# Editing a nanobody against a Hyphomicrobiales toxin

The target is a toxin from Hyphomicrobiales, possibly just one domain of it, and the starting binder is a 123-residue nanobody.

Target sequence: MRVRLSAAARRDLSGIWTYSAKRWNEAQADRYVRLFAESFDGLARGSLKGRSADDIRTGYFKLAVGSHLVFYRMGTAGVIEVVRILHKRMDIDRHL

Starting nanobody: QVKLEESGGGSVQAGGSLRLSCAASGHFSSRSVMGWFRQVPGKEREGVARILLAFGITWYADSVRDRFTISQDNAKNTVYLQMNSLKLEDTAIYYCTLGKRFSGNSGGEYDVWGQGTQVTVSS

This is the structural model for those sequences.
């Protein structure tokens, strides 16, 4: 399987790096963002599986990475689409 | 073994635009980060913009945010830096880089560097 990020998810993750770099430092921001890259690889290989998020949006899954939730769905042709990456404390229903 | 070829530099009046290109050749991971650093003579190099090729994740220095856009053409292994609303302080030698870290402001030991291309902004 293959992982693709939506435009919104790319912006989410870019913002996460920027915030983390300002709050701590660039090395820690790199390490934090790498957790997401590793999680996407795990989803692609099938070694990781998120929980159902049907209660929020039908057909969606959620995967915890650090302080964030990766929201994704199964697309066509074995593509996993990451739709959003939201902080656990956000109003998920409003931002998804 | 990886080589970077830069193009698109030149002179422009303040407020104008330029587009830099950087073609990468050789073998490298799709997890690579490509991007741009710049250097004004007598000052340290600074990161400008970077993109993680596999996922299209971008980073921009605060001084260029909302004016510069980094993008990629994966079929050509090429990244672009669209520079709009150019200012006098954007005058520098711009270096394309390729590396493994998503660090925007530091030059790492792992980055492959292009030869540099001059961008000159005049009033």
């Amino acid at each position: 399987m293959r992982v693709r990020l939506s435009a919104a998810a790319r912006r989410d993750l870019s913002g996460i790096w920027t915030y983390s770099a300002k709050r701590w430092n660039e090395a820690q921001a790199d390490r934090y963002v790498r957790l997401f890259a590793e999680s996407f690889d795990g989803l692609a290989r099938g070694s990781l599986k998120g929980r159902s998020a049907d209660d929020i949006r039908t057909g969606y899954f959620k995967l915890a990475v650090g302080s964030h939730l990766v929201f994704y769905r199964m697309g066509t042709a074995g593509v996993i689409e990451v739709v959003r990456i939201l902080h656990k404390r956000m109003d998920i229903d409003r931002h998804l | 073994q990886v080589k970077l070829e830069e193009s698109g530099g030149g002179s422009v009046q303040a407020g104008g635009s330029l587009r830099l290109s950087c073609a990468a050749s050789g073998h490298f991971s799709s997890r690579s980060v490509m991007g741009w650093f710049r250097q004004v003579p007598g000052k340290e190099r600074e990161g400008v913009a970077r993109i993680l090729l596999a996922f299209g994740i971008t980073w921009y220095a605060d001084s260029v945010r909302d004016r510069f856009t980094i993008s990629q053409d994966n079929a050509k292994n090429t990244v672009y830096l669209q520079m709009n609303s150019l200012k006098l302080e954007d005058t520098a030698i711009y270096y394309c880089t390729l590396g493994k870290r998503f660090s925007g402001n530091s030059g790492g030991e792992y980055d492959v560097w292009g030869q540099g291309t001059q961008v000159t902004v005049s009033s």

None of these binders has been made or assayed, so all structures and binding effects are computed predictions. Numbering runs sequentially along each chain and follows no antibody scheme.

The nanobody sits against a largely helical face of the toxin. In CDR2, Phe55 rests on target Leu5, Ala37 and Phe40, and Ile57 on target Leu5, Leu13 and Ser14. Thr58 makes a backbone hydrogen bond to target Ser14, and Trp59 lies against target Trp17. In CDR3, Lys100 makes a backbone hydrogen bond to target Arg34, while Arg101, Phe102 and Ser103 gather around target Asp30. Salt bridges join CDR1's Arg31 to target Asp41 and the framework's Asp62 to target Lys22.

All edits are to the nanobody. Each mutant is built on and compared with the reference, meaning the best design so far.

## 1. Arg31 to Phe, Phe55 to Lys, Arg101 to Val, Ser103 to Asn

Arg31 and Arg101 pair with target Asp41 and Asp30, Ser103's backbone bonds to that same Asp30, and Phe55 covers the target's nonpolar Leu5 patch. After these edits, predicted affinity is far lower. No reliable placement emerges. Losing salt bridges and putting a charge on a greasy surface could both contribute.

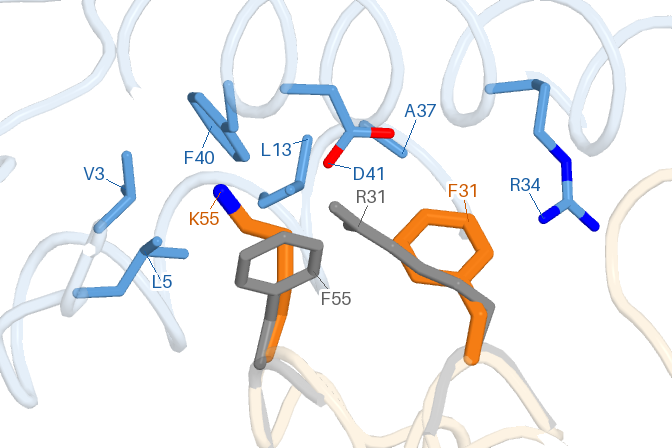
Phe55 to Lys and Arg31 to Phe, laid onto the earlier pose near target Leu5, Phe40 and Asp41, with old side chains gray, new ones orange and target residues blue. Throughout, dashed lines are the polar contacts of just the one model drawn; a bond that most other predictions lack is treated as absent in the text.

## 2. Ile57 to Val

Ile57 touches target Leu5, Leu13 and Ser14. The Val variant is predicted to be a stronger binder and becomes the reference. Val keeps Leu13 and Ser14 and trades Leu5 for target Arg10. Being shorter but still branched and nonpolar, it may sit more comfortably against the helix.

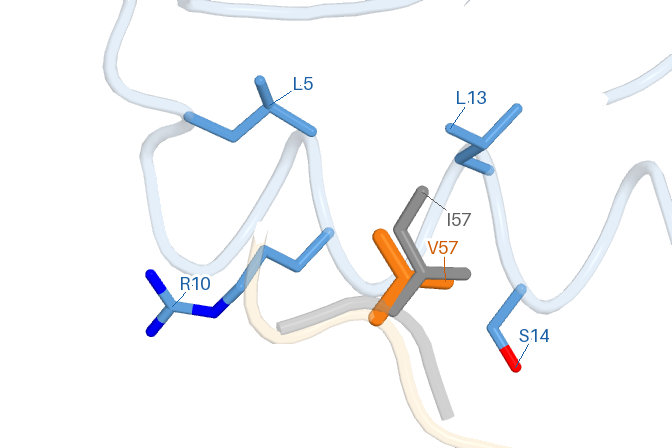
Ile57 to Val beside target Leu5, Arg10, Leu13 and Ser14.

## 3. Phe55 to Tyr, Val57 to Asn, Lys100 to Asn, Ser106 to Pro

Phe55 and Val57 cover target Phe40 and Leu13, while Lys100 and Ser106 only graze target Arg34 and Glu26. When these edits are introduced, modelled binding is greatly weakened. The binding mode is uncertain. A polar Asn against Leu13 or a proline constraining CDR3 might be responsible, but neither is isolated.

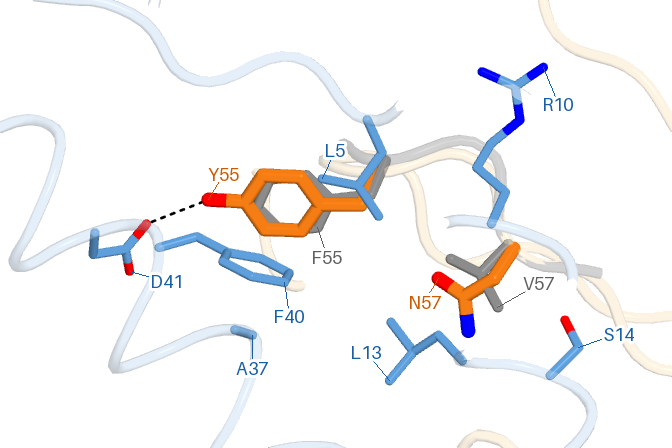
Phe55 to Tyr and Val57 to Asn near target Leu5, Leu13, Ser14 and Phe40.

## 4. Phe102 to Met

Phe102 leans on target Trp17 and makes a backbone hydrogen bond to target Asp30. With Met, the binder is expected to bind less tightly. Both contacts survive, and Gly104 even gains a backbone bond to target Glu26, so the contacts don't explain the loss. Perhaps flexible Met costs more to hold in place.

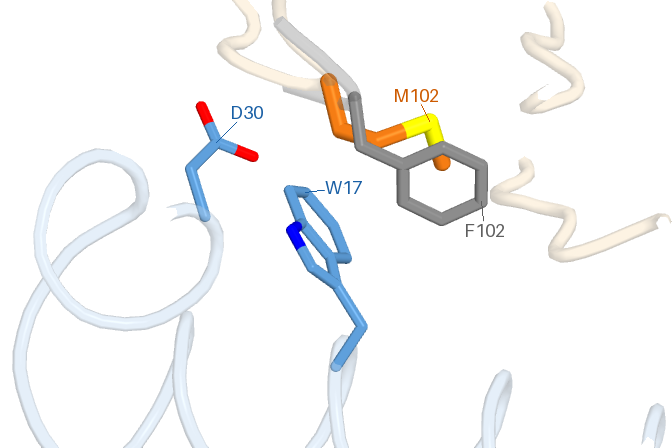
Phe102 to Met beside target Trp17 and Asp30.

## 5. Arg31 to Asn, Phe55 to Asp, Arg101 to Tyr, Ser106 to Arg

The arginines pair with target Asp41 and Asp30, Phe55 fills the target's Leu5 patch, and Ser106 brushes target Glu26. These edits are computed to destabilize the complex severely. No trustworthy pose is found. Burying Asp among nonpolar residues is a plausible cause, though the salt bridges go too.

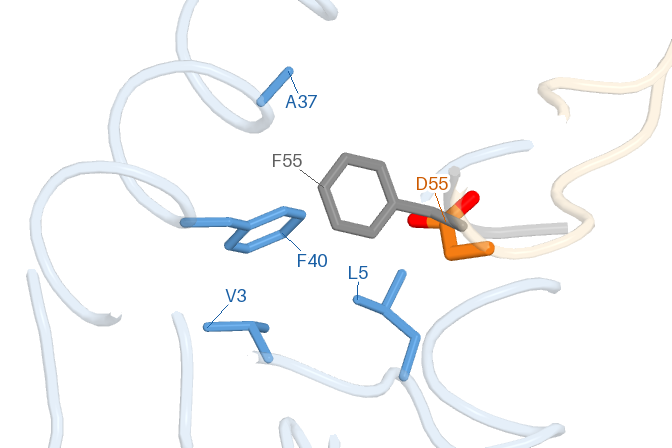
Phe55 to Asp, laid onto the earlier pose, with target Val3, Leu5, Ala37 and Phe40.

## 6. Thr58 to Leu

Thr58 hydrogen-bonds to target Ser14 through its backbone. Carrying Leu, the nanobody is probably a weaker binder than the reference. The bond remains, leaving no explanation in the contacts. Thr's preference for extended backbone shapes may help support CDR2.

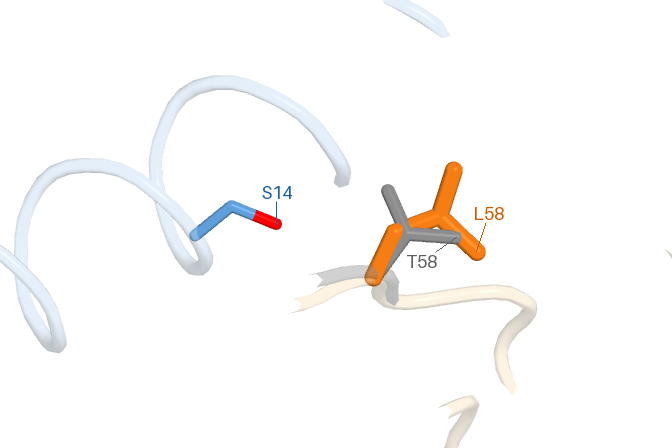
Thr58 to Leu beside target Ser14.

## 7. Arg31 to Ile, Phe55 to Asp, Gly56 to Arg, Thr58 to Leu

Arg31 pairs with target Asp41, Phe55 covers the target's Leu5 patch, Gly56 skims target Arg10, and Thr58 bonds to target Ser14. After these edits, computed affinity is much lower. The model cannot place the binder with confidence. Asp55 is again suspect, Leu58 was already unfavorable alone, and Arg56 could repel target Arg10.

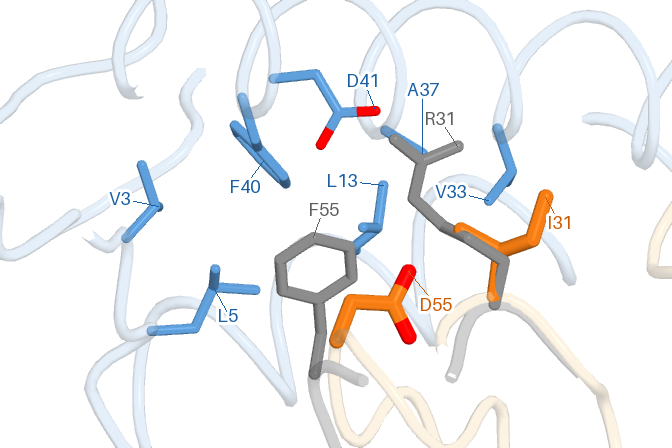
Phe55 to Asp and Arg31 to Ile, laid onto the earlier pose, near target Leu5, Phe40 and Asp41.

## 8. Phe55 to Tyr, Lys100 to Leu, Phe102 to Leu, Ser103 to Gly

Phe55 sits on the target's Leu5 patch and Lys100 grazes target Arg34. Phe102 and Ser103 touch target Trp17 and Glu26 respectively, and both bond through their backbones to target Asp30. This variant is a stronger predicted binder, and all four edits enter the reference.

Tyr55 contacts target Val3, Leu5 and Phe40 and hydrogen-bonds to target Asp41. Leu102 settles against target Asp30, Val33 and Arg34, with a backbone bond to the last. Leu100 makes no lasting contact, and Gly103 just brushes target Asp30. Tyr's hydroxyl may suit the patch's polar rim, but the credit belongs to the group.

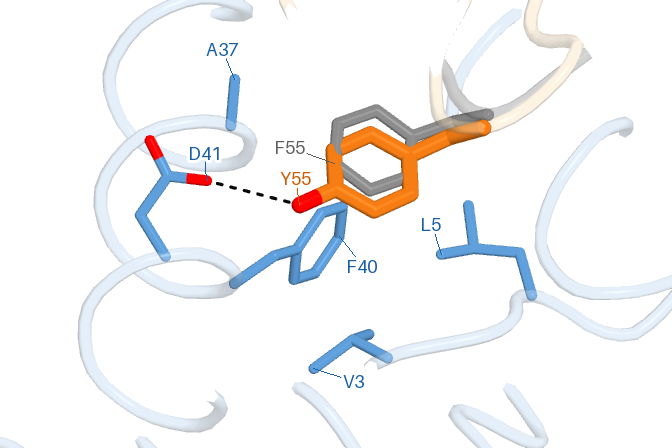
Phe55 to Tyr with target Val3, Leu5, Ala37, Phe40 and Asp41.

## 9. Tyr55 to Asn

Tyr55 spans target Val3, Leu5 and Phe40 and bonds to target Asp41. When Asn is introduced, predicted binding is sharply weakened. No dependable pose remains. Asn can hydrogen-bond but cannot cover a nonpolar patch, which suggests that the ring is what anchors the loop.

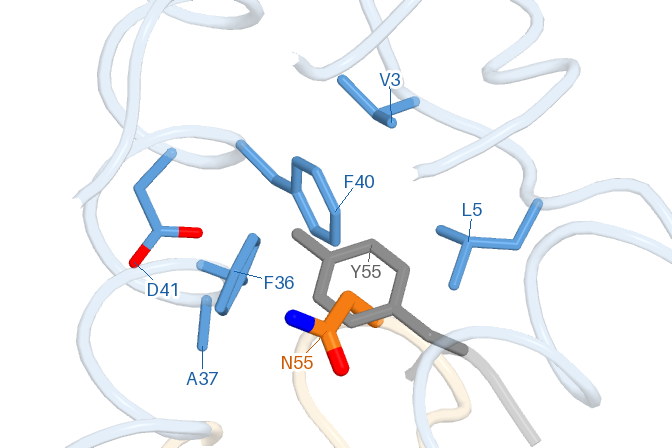
Tyr55 to Asn near target Val3, Leu5, Phe40 and Asp41.

## 10. Tyr55 to Phe, Val57 to Ile, Leu102 to Phe, Gly103 to Ser

Tyr55 and Val57 hold the target's Leu5 patch and Leu13, while Leu102 and Gly103 lie by target Asp30. With these reversions, the binder is expected to bind far less tightly. Its placement is unresolved. Only Leu100 now differs from the start, so that edit alone seems insufficient to sustain the gains.

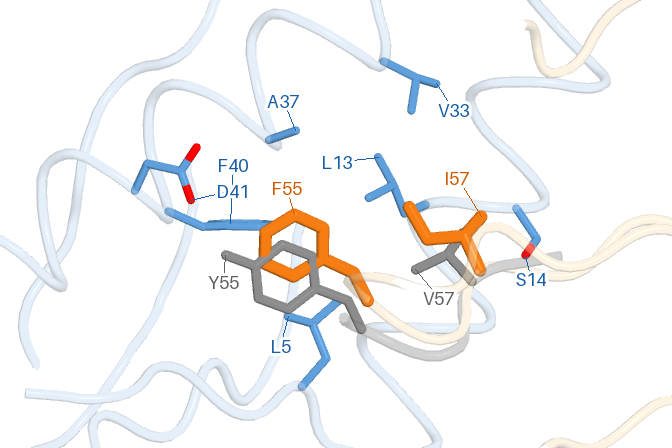
Tyr55 to Phe and Val57 to Ile near target Leu5, Leu13, Phe40 and Asp41.

## 11. Arg31 to Leu

Arg31 lies against target Asp41 and forms a salt bridge with it. Leu is predicted to stabilize the complex and joins the reference.

Leu31 itself only grazes target Ala37, but the pose shifts. Arg101 now presses against target Asp30, and the backbones of Leu102 and Asn105 bond to target Asp30 and Glu26 respectively. Exposed salt bridges often contribute little, and giving this one up may let CDR3 seat better.

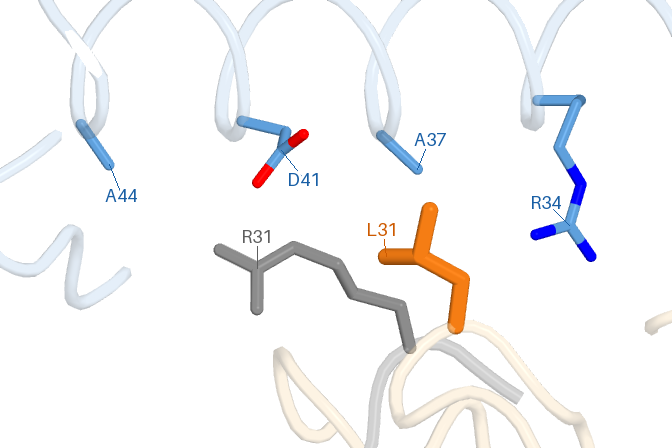
Arg31 to Leu near target Arg34, Ala37 and Asp41.

## 12. Tyr55 to Glu

Tyr55 now covers target Val3, Leu5, Ala37 and Phe40. Carrying Glu, the nanobody is probably a much weaker binder. It adopts a different pose, with Glu55 reaching only Leu5 and Phe40. A carboxylate is likely costly on this nonpolar surface, especially near target Asp41.

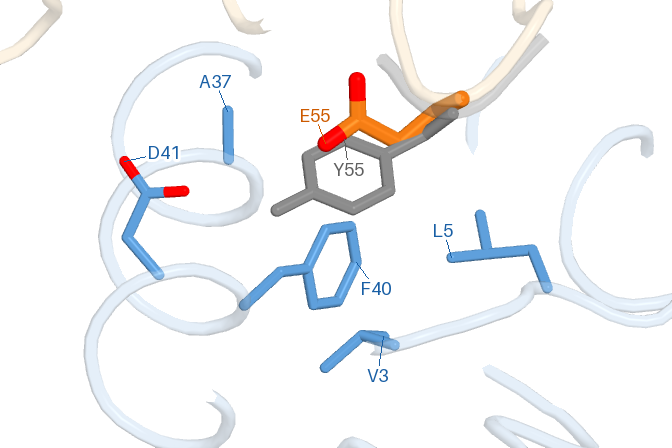
Tyr55 to Glu with target Val3, Leu5, Ala37, Phe40 and Asp41.

## 13. Leu102 to Phe

In the shifted pose, Leu102 touches target Trp17 and bonds through its backbone to target Asp30. After this edit, predicted affinity is about the same, so Leu stays. Phe keeps both contacts and adds target Val33. Tyr55 gains a hydrogen bond to target Asp41's backbone and Gly103 a backbone bond to target Asp30, but Arg101 loses its packing there. These changes may cancel.

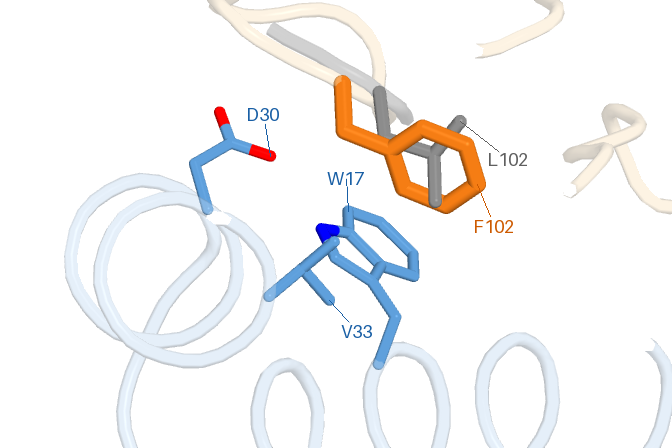
Leu102 to Phe beside target Trp17, Asp30 and Val33.

## 14. Leu100 to Gly

Leu100 makes a backbone hydrogen bond to target Arg34. The Gly variant is computed to be a roughly equivalent binder, and the reference stands. That bond disappears, as does Ser106's side-chain bond to target Glu26. Neither bond, nor the Leu side chain, seems essential.

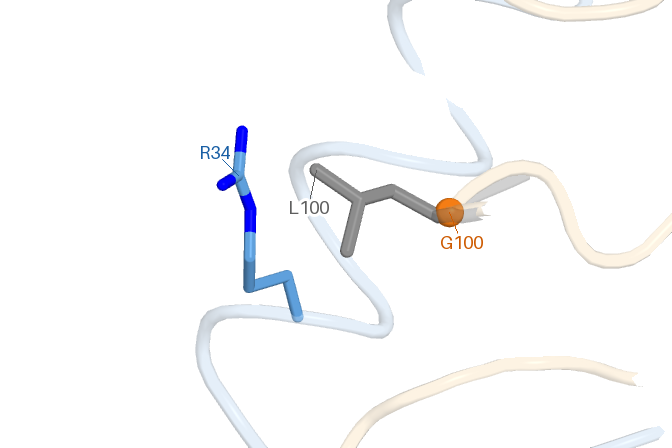
Leu100 to Gly beside target Arg34.

## 15. Val57 to Asn, Thr58 to Ser, Leu102 to Ile, Gly104 to Ala

Val57 touches target Leu13 and Ser14, Thr58 bonds to that Ser14, Leu102 meets target Trp17 and Asp30, and Gly104 skims target Trp17 and Glu26. When these edits are introduced, modelled binding is greatly weakened.

Asn57 hydrogen-bonds to target Arg10 and Ser14, but the other edited residues lose steady contact. The pose shifts, pressing Leu31 onto target Ala37, Glu38 and Asp41, while Leu100, Arg101 and Asn105 lose their holds. The new contacts apparently cannot repay CDR3's losses.

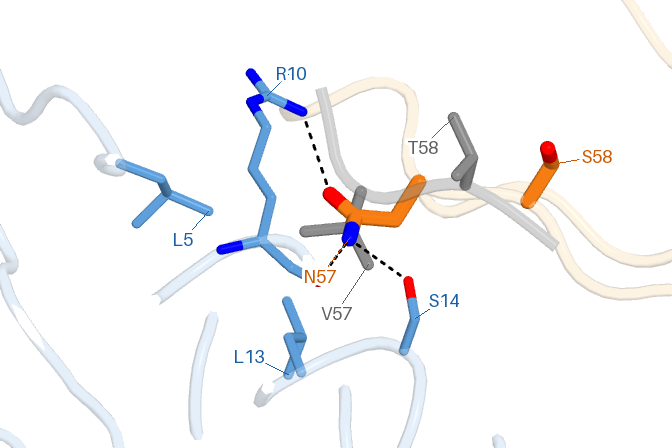
Val57 to Asn and Thr58 to Ser near target Arg10, Leu13 and Ser14.

## 16. Tyr55 to Gly, Leu100 to Ile, Leu102 to Tyr, Gly103 to Arg

Tyr55 fills the target's Leu5 patch, Leu100 bonds to target Arg34, and Leu102 and Gly103 lie by target Trp17 and Asp30. With these edits, the binder is expected to bind far less tightly. No convincing pose appears. Removing the ring at 55 could be enough, though Arg103 may also crowd CDR3.

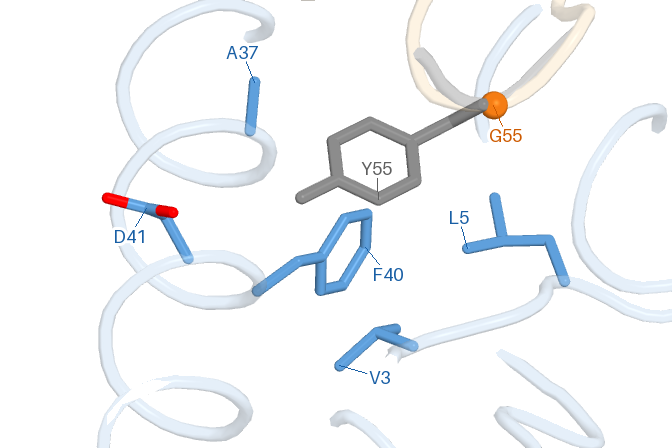
Tyr55 to Gly, laid onto the earlier pose, with target Val3, Leu5, Ala37 and Phe40.

## 17. Leu31 to Asp

Leu31 makes only glancing contact with target Ala37. Asp is predicted to destabilize the complex severely. Asp31 finds no steady partner, and the pose shifts. Binder Arg50 pairs with target Asp30, but Leu100, Arg101 and Leu102 lose their holds on target Arg34, Asp30 and Trp17. Repulsion from nearby target Glu38 and Asp41 is a likely cause.

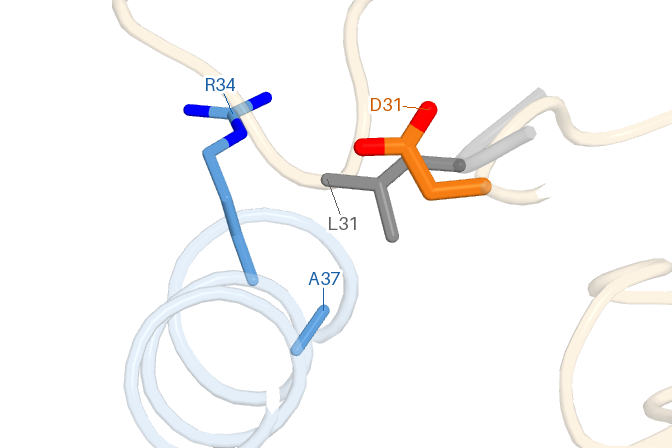
Leu31 to Asp near target Arg34 and Ala37.

## 18. Ser106 to Asp

Ser106 hydrogen-bonds to target Glu26 through both backbone and side chain. Carrying Asp, the nanobody is probably a far weaker binder. Asp106 loses contact, and the pose shifts with the same CDR3 losses as in mutant 17, despite salt bridges from binder Arg50 and Asp62 to target Asp30 and Lys22. Placing an acid opposite Glu26 likely pushes the loop away.

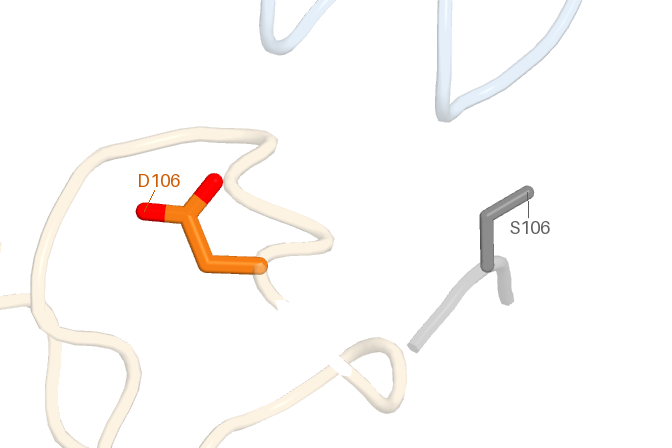
Ser106 to Asp, with the old binder laid onto the new pose and no target residue close enough to draw.

## 19. Tyr55 to Trp, Gly56 to Lys, Arg101 to His, Leu102 to Trp

Tyr55 covers the target's Leu5 patch, Gly56 skims target Arg10, Arg101 presses on target Asp30, and Leu102 meets target Trp17 and Asp30. After these edits, predicted affinity is much lower.

Trp55 and Lys56 keep their predecessors' contacts. His101 only brushes Asp30, Trp102 moves to target Arg34, and Leu100 loses its backbone bond there. That points toward CDR3, although no edit is isolated.

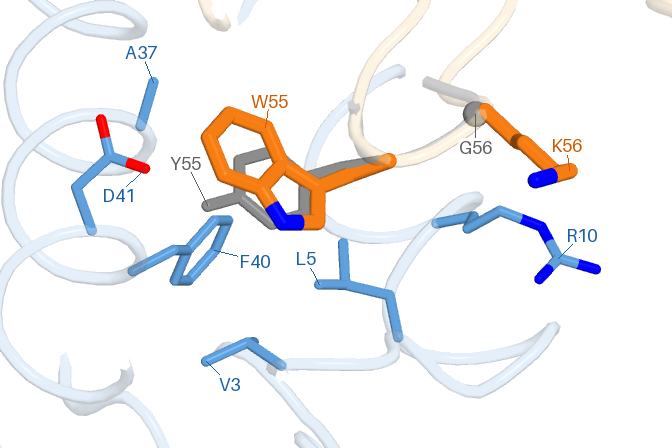
Tyr55 to Trp and Gly56 to Lys near target Leu5, Arg10 and Phe40.

## What this target wants from a binder

The best design is mutant 11, which has a confidently modelled interface and is predicted to bind far better than the start. It carries Arg31 to Leu, Phe55 to Tyr, Ile57 to Val, Lys100 to Leu, Phe102 to Leu and Ser103 to Gly.

Final nanobody: QVKLEESGGGSVQAGGSLRLSCAASGHFSSLSVMGWFRQVPGKEREGVARILLAYGVTWYADSVRDRFTISQDNAKNTVYLQMNSLKLEDTAIYYCTLGLRLGGNSGGEYDVWGQGTQVTVSS

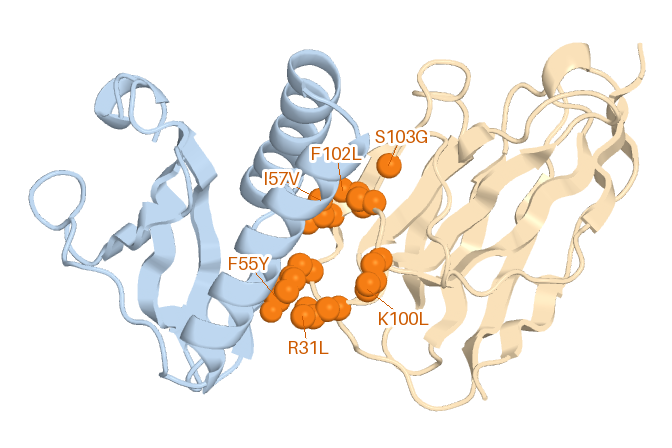
The whole final complex, with the target pale blue, the binder pale orange and side chains that differ from the start as orange spheres.

In CDR2, the predictions favor an aromatic ring at 55, here Tyr, over target Val3, Leu5, Ala37 and Phe40. They prefer compact, nonpolar Val at 57 against target Leu13 and Ser14, and Thr over Leu at 58. Trp59 rests on target Trp17 but was never varied.

In CDR3, they favor Leu or Phe at 102, beside target Trp17, with Met faring worse than Phe. The rest of the loop grips through Arg101 on target Asp30 and through hydrogen bonds, mostly from its backbone, to target Glu26, Asp30 and Arg34. Small, polar Ser suits 106, while 100 accepts Leu or Gly. In CDR1, neutral Leu at 31 is preferred to a salt-bridging Arg.

The predictions argue against small, polar or charged replacements for the ring at 55, and against acids at 31 or 106, where the target is already acidic. They also disfavor extra salt bridges or hydrogen bonds that come at the cost of CDR3's seat on the helix.